# A nanobody against the helix and strand of a BON domain

Let's begin with an arginine. It sat on a strand of our target, a BON domain-containing protein from Streptosporangiaceae, and two aspartates of the starting nanobody reached toward it. Every structure and every shift in binding here was computed, and none was checked by experiment.

The target: MSHEAPHHVEDHVASHHDAPHYVAARVQRALAEDERTYELGIRVDIRGDQLFLRGQVEGAERRAQVAAVAAENAPWLTVRNEVTVVEVREPGEEETL

The starting nanobody: EVQVVESGGGLVQPGGSLRLSCAASGFSPSSRILLIGWYRQAPGNQHERVAIIYLSGVTWYPDSVKGRFTISRDNAKNTGYLQMNSLKSEDTAVYYCATNDDSSVDLDPAYWGQGTQVTVSS

Computed backbone of the complex, before any changes:
């Protein structure tokens, strides 16, 4: 119904009429390209009206941004953020032996 | 403590307009509100999402209000707005604002206002 995406974009803007695998691929590409995330290792899986995100990122803010980018690219879906945060030690928190 | 406060509800005639405001406060200075959403519930109905705006400015509306409702946000004030035009009797409901911040895992709204009544009647 709302197919108002600009004609000059290389890819179709994803919509609720697209096949789930196509939408997941578009979201995964957005995660890799968006400067808030730059995440190549996040898996996107769509089941029913839910979009699952899986993988690991550095920091809780990055985890939240992954969900935000995904939701913005498929806003009719409910995001379930299963991404985990890996602990990144700051310089100086390493053992000084 | 985090607070979300709606304002701007009221009684209007069909075809009229209202602008709702959603003021969020009490977040830590380093926190960012990632989304602001408006929801409504009429007696006997389930909650309905009527507008969402993300920090990026991306918006979403269900078909029932698309073209009539416009959500916006002022990030400096942590405030959201819902402009409701061409109001119909079926828009009568309690309208709730809800937000999250960058500590939220699923972007589910974590902070809800008390609701503001919108009544559309001739």
């Amino acid at each position: 119904m709302s197919h108002e995406a600009p004609h000059h974009v290389e890819d179709h803007v994803a919509s609720h009429h697209d096949a789930p695998h196509y939408v997941a691929a578009r979201v995964q590409r957005a995660l890799a390209e968006d400067e808030r995330t730059y995440e190549l290792g996040i898996r996107v899986d769509i089941r029913g009206d839910q979009l699952f995100l899986r993988g690991q990122v550095e920091g809780a803010e990055r985890r939240a941004q992954v969900a935000a980018v995904a939701a913005e690219n498929a806003p009719w879906l409910t995001v379930r953020n299963e991404v985990t945060v890996v602990e990144v030690r700051e310089p100086g928190e390493e053992e000084t032996l | 403590e985090v607070q979300v406060v709606e304002s701007g509800g009221g009684l209007v005639q069909p075809g009229g307009s209202l602008r709702l405001s959603c003021a969020a406060s009490g977040f830590s200075p380093s926190s960012r509100i990632l989304l602001i959403g408006w929801y409504r519930q009429a007696p006997g109905n389930q909650h309905e999402r009527v507008a969402i705006i993300y920090l990026s400015g991306v918006t979403w509306y269900p078909d029932s209000v698309k073209g009539r409702f416009t959500i916006s946000r002022d990030n400096a004030k942590n405030t959201g707005y819902l402009q409701m035009n061409s109001l119909k009797s079926e828009d009568t409901a309690v309208y709730y604002c809800a937000t999250n911040d960058d500590s939220s895992v699923d972007l589910d709204p974590a902070y809800w206002g008390q609701g503001t009544q919108v009544t559309v009647s001739s």

Numbering ran sequentially along each chain, without an antibody scheme. That arginine was target R80, and the binder's CDR3 lay beside it and its neighbor N81. CDR2 covered target A71 and E72 on a helix, and P75 in the following loop.

## The helix under CDR2

The first swap was Y54K, and modeling suggested that it loosened binding relative to the starting design. Binder Y54 had rested against target A71 and E72, whereas the lysine variant could not be placed reliably. A positive charge near a glutamate sounds attractive, but the ring's nonpolar surface probably mattered more.

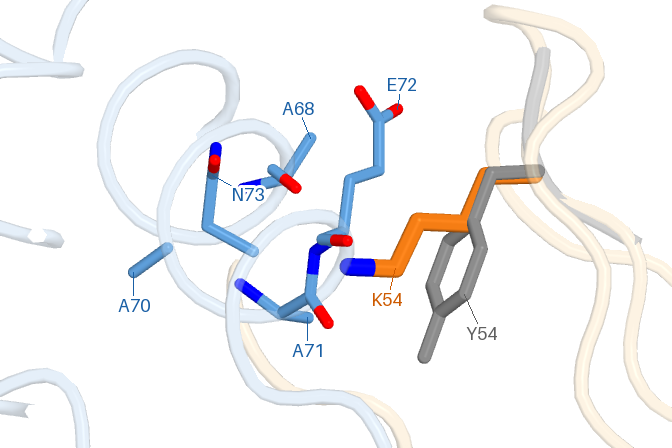
Y54K is laid onto the earlier pose, with the old side chain gray, the new one orange, and target A68, A70, A71, E72 and N73 blue. Throughout, dashed lines are the polar contacts of just the one model drawn; the discussion ignores those that don't recur across predictions.

## The strand beside CDR3

Now take D106M, in CDR3: probably looser, by prediction, than the starting design, still the best design so far. The aspartate had touched target R80 and N81 and hydrogen-bonded to the N81 backbone. Methionine is poorly suited to that bond, and no dependable complex emerged.

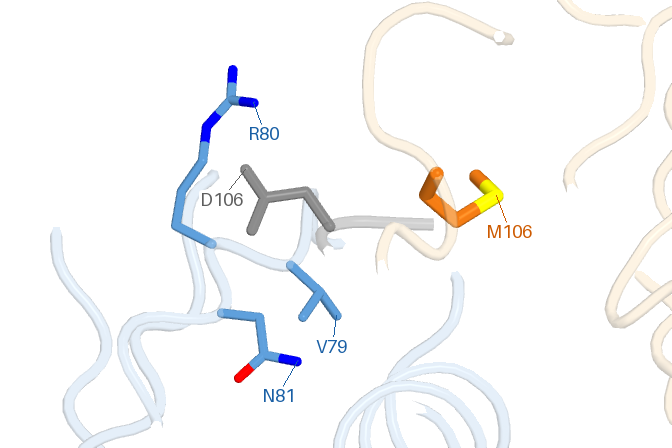
D106M is overlaid on the earlier pose beside target V79, R80 and N81.

The D106W variant was predicted to leave the binder less able to bind. Its position on the target was uncertain. A bulky indole plausibly fitted badly where a small carboxylate had met the backbone of target N81.

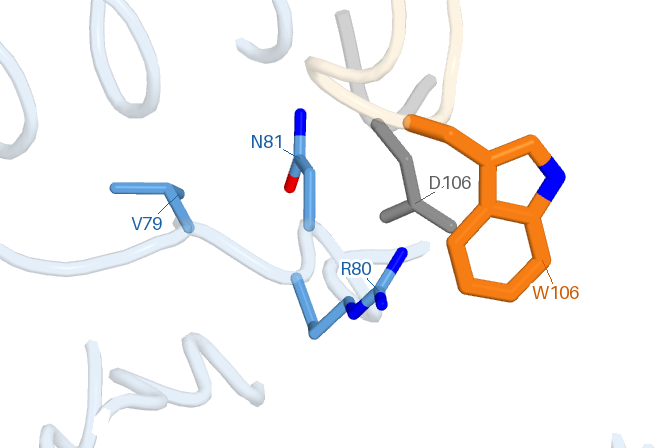
D106W appears with target V79, R80 and N81.

The computed result for D106A pointed to weaker binding, again without a trustworthy pose. Alanine is unlikely to crowd anything, so bulk alone could hardly explain these losses. Removing the polar group that reached target N81 was a likelier cause.

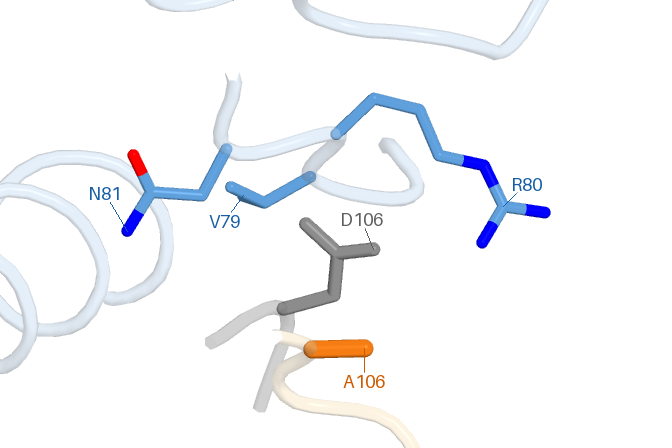
D106A is laid onto the earlier pose near target V79, R80 and N81.

Next came S104G: in the model, probably indistinguishable from the best design so far. Neither serine nor glycine kept up a contact with the target from this CDR3 position, and the serine stayed.

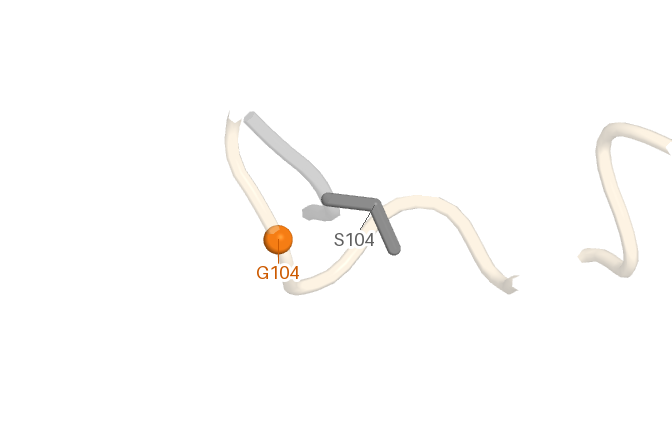
S104G is shown with no target residue close enough to draw.

V105Y+D106Q was expected to leave the binder about as able to bind as before. Binder Y105 kept the backbone hydrogen bond to target N81 and added packing against target R63 and N81. Binder Q106 still bonded to the N81 backbone but no longer leaned on target R80. Its amide may have stood in for the carboxylate, or the tyrosine may have offset a loss. Neither swap was kept.

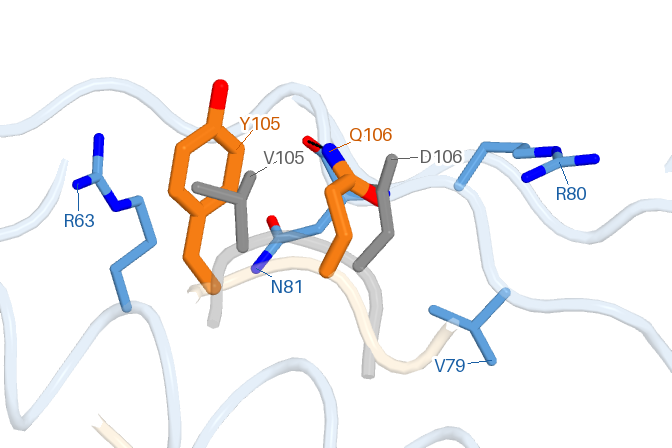
V105Y+D106Q appears with target R63, V79, R80 and N81.

Modeling suggested that D106K loosened binding. No reliable arrangement replaced the aspartate's contacts with the strand. Lysine's charged tip cannot accept a hydrogen bond, and it may also have been repelled by target R80.

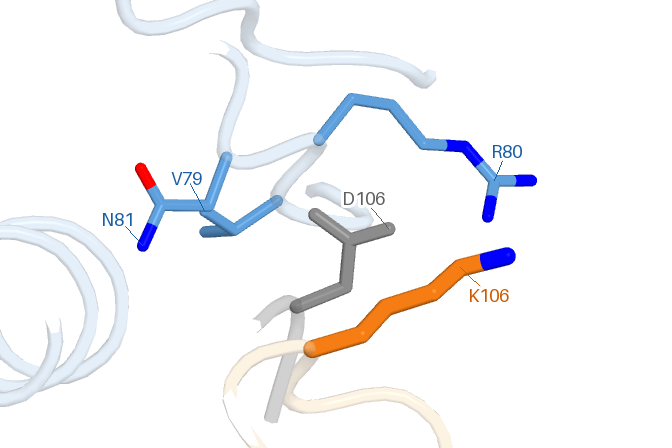
D106K is drawn beside target V79, R80 and N81.

## Across the helix, loop and strand

Consider S56T+D106E: predicted to be looser than the best design so far. Binder S56, in CDR2, had hydrogen-bonded to target E72, while binder D106 had held the strand. Each swap preserved a functional group and added a carbon, yet the complex became uncertain. Geometry may have been the trouble, though neither swap could be singled out.

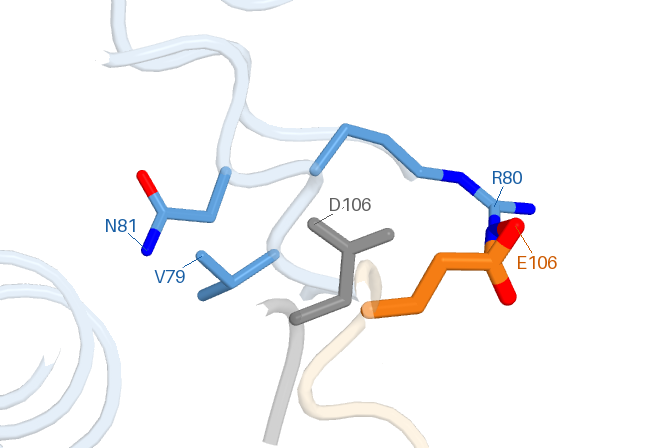
D106E is shown with target V79, R80 and N81.

The V58L+W60F variant was computed to be less able to bind. In CDR2, V58 had lain against target E72, and W60 against target P75. Both replacements were hydrophobic, but no convincing pose remained, which hinted that shape mattered at one or both positions.

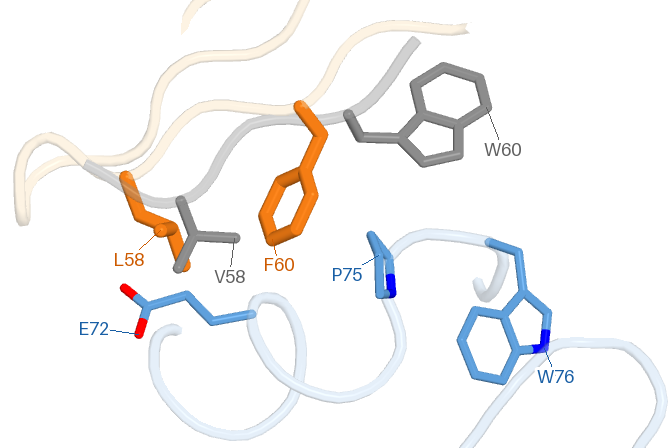
V58L+W60F appears with target E72, P75 and W76.

The modeled complex suggested that Y54F tightened binding, making it the best design so far. Binder F54 kept the contacts with target A71 and E72 and also reached P75. Elsewhere, binder framework residue R49 gained a hydrogen bond to the target P75 backbone and binder V105 settled against target R63, while binder D106 lost its packing with target R80. Shedding the hydroxyl presumably suited a patch formed by alanine, proline and a glutamate's carbon stem.

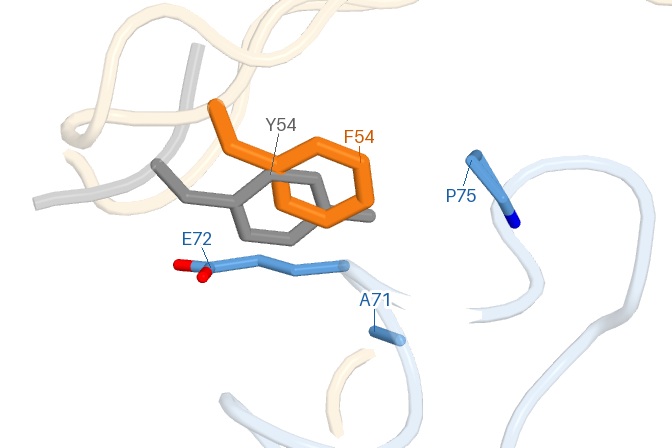
Y54F is drawn with target A71, E72 and P75.

On that background came W60T: by prediction, far looser. The binder's tryptophan had covered target P75 and W76, and with threonine the binder had no well-defined placement. A small polar side chain probably could not replace a broad ring lying against two other rings. W60 stayed.

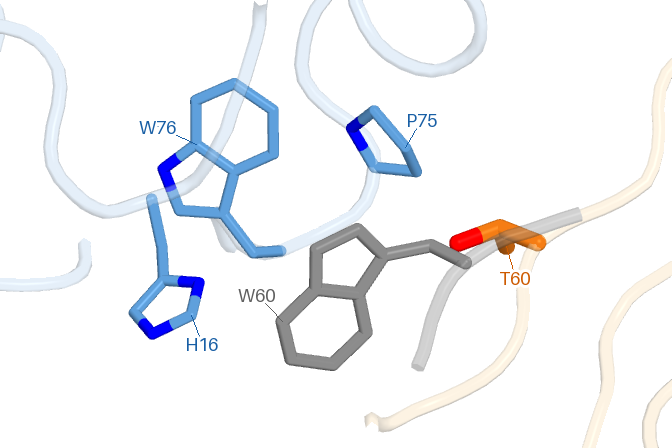
W60T is shown near target H16, P75 and W76.

S28T+V105P was predicted to leave the binder better able to bind, and both swaps were carried forward. Position 28, in CDR1, had no lasting target contact before or after. Binder P105 retained valine's packing with target R63 and N81 and its backbone bond to N81. Nearby, binder D106 regained its packing and formed a salt bridge with target R80, and binder L107 bonded backbone to backbone with target V79. Proline may have steadied CDR3 along the strand, but it was never tested alone.

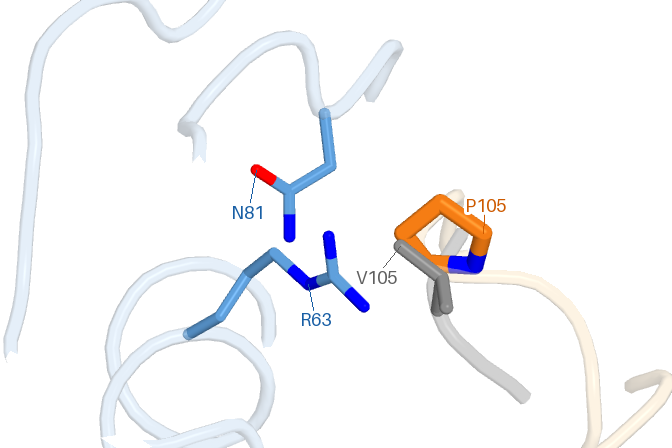
V105P appears beside target R63 and N81.

## The face of the helix

The model indicated that S56G+L107T loosened binding, and the pair was dropped. Glycine lost serine's hydrogen bond and only grazed target E72. Binder T107 kept the backbone pairing with target V79, packed there and added another hydrogen bond, but gave up leucine's contact with target A67. Binder P105 also lost its packing with target R63 and N81, although binder W60 gained a bond to target H16. The new hydrogen bonds apparently did not repay the losses, and either swap could have been responsible.

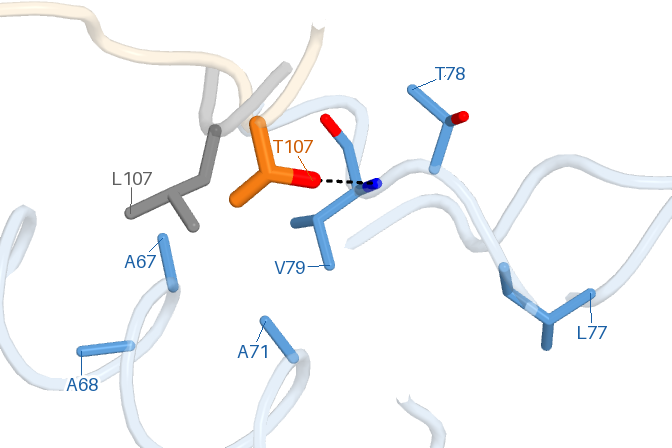
L107T is drawn among target A67, A68, A71, L77, T78 and V79.

Now look at F54L: probably tighter in the model, and so the best design so far. Leucine still rested on target A71 and E72 but let go of P75, which binder V58 now touched. Binder S56 packed against target E72 and binder W60 bonded to target H16, while binder R49 lost its bond to the target P75 backbone. Position 54 thus seemed to need no ring, and a smaller hydrophobe may have let its neighbors settle closer.

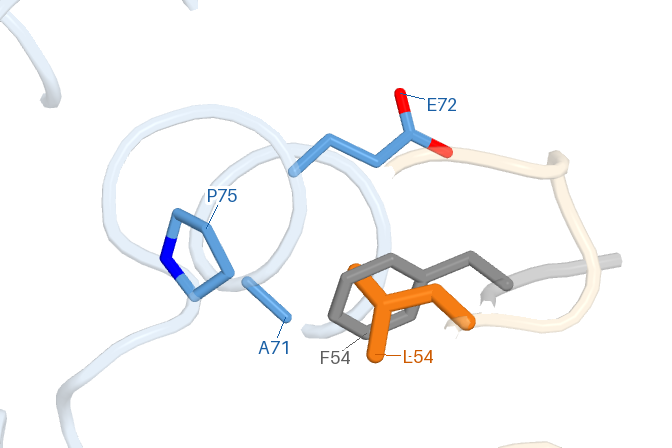
F54L is shown with target A71, E72 and P75.

The L107W variant was expected to bind better, and it became the best design so far. Leucine had touched target A67 and V79. Tryptophan kept both contacts and the backbone bond to V79, and spread onto target A68 and A71. Alanines leave a helix face low and nonpolar, which likely suited a wide, flat indole.

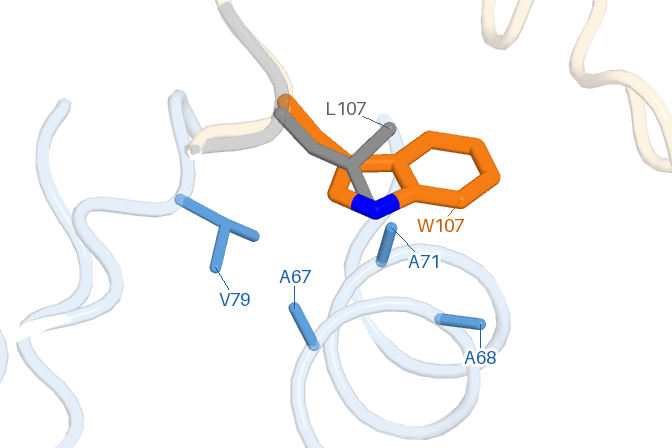
L107W appears with target A67, A68, A71 and V79.

## The arginine on the strand

Modeling suggested that D106E, this time alone, loosened binding greatly, and it was not kept. The binder's aspartate had packed against target R80, formed a salt bridge with it and bonded to the target N81 backbone. Glutamate merely brushed R80. Since the charge was unchanged, the extra methylene probably carried the carboxylate out of register with both partners.

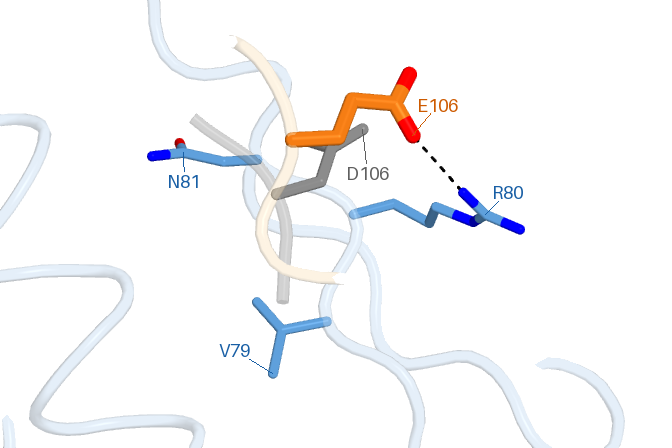
D106E is drawn beside target V79, R80 and N81.

## The whole interface

The best design overall carried S28T+Y54L+V105P+L107W. It was predicted to bind far better than the start, and its interface was modeled with confidence.

Its sequence: EVQVVESGGGLVQPGGSLRLSCAASGFTPSSRILLIGWYRQAPGNQHERVAIILLSGVTWYPDSVKGRFTISRDNAKNTGYLQMNSLKSEDTAVYYCATNDDSSPDWDPAYWGQGTQVTVSS

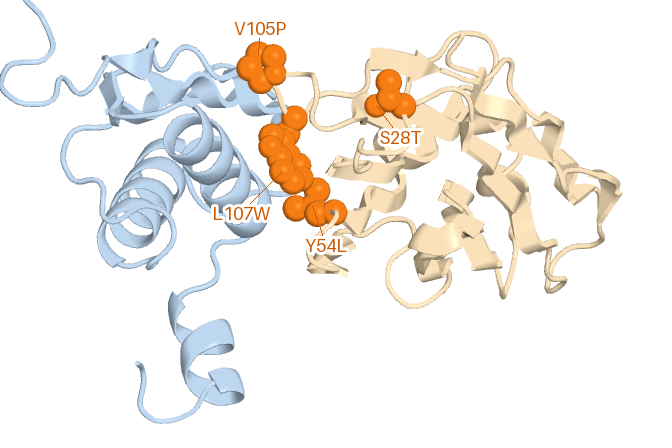
The final complex shows the target in pale blue and the binder in pale orange, with side chains that differ from the start as orange spheres.

So what did this target want? On its helix, the predictions favored nonpolar cover: leucine at binder position 54 against target A71 and E72, and tryptophan at 107 across the alanines. At target P75 and W76, they favored keeping the binder's large W60, with V58 alongside. The unedited framework also took part, with binder R49 meeting target D49 and W76, and binder D63 bonding to target H16 and H17.

Along the strand, the predictions favored a short aspartate at binder position 106, reaching both target R80 and the N81 backbone, flanked by backbone hydrogen bonds from 105 and 107. Proline fitted at 105, though its own contribution was not isolated. The swaps to avoid, by these predictions, were lysine at 54, threonine at 60, and a nonpolar, positive or longer acidic side chain at 106.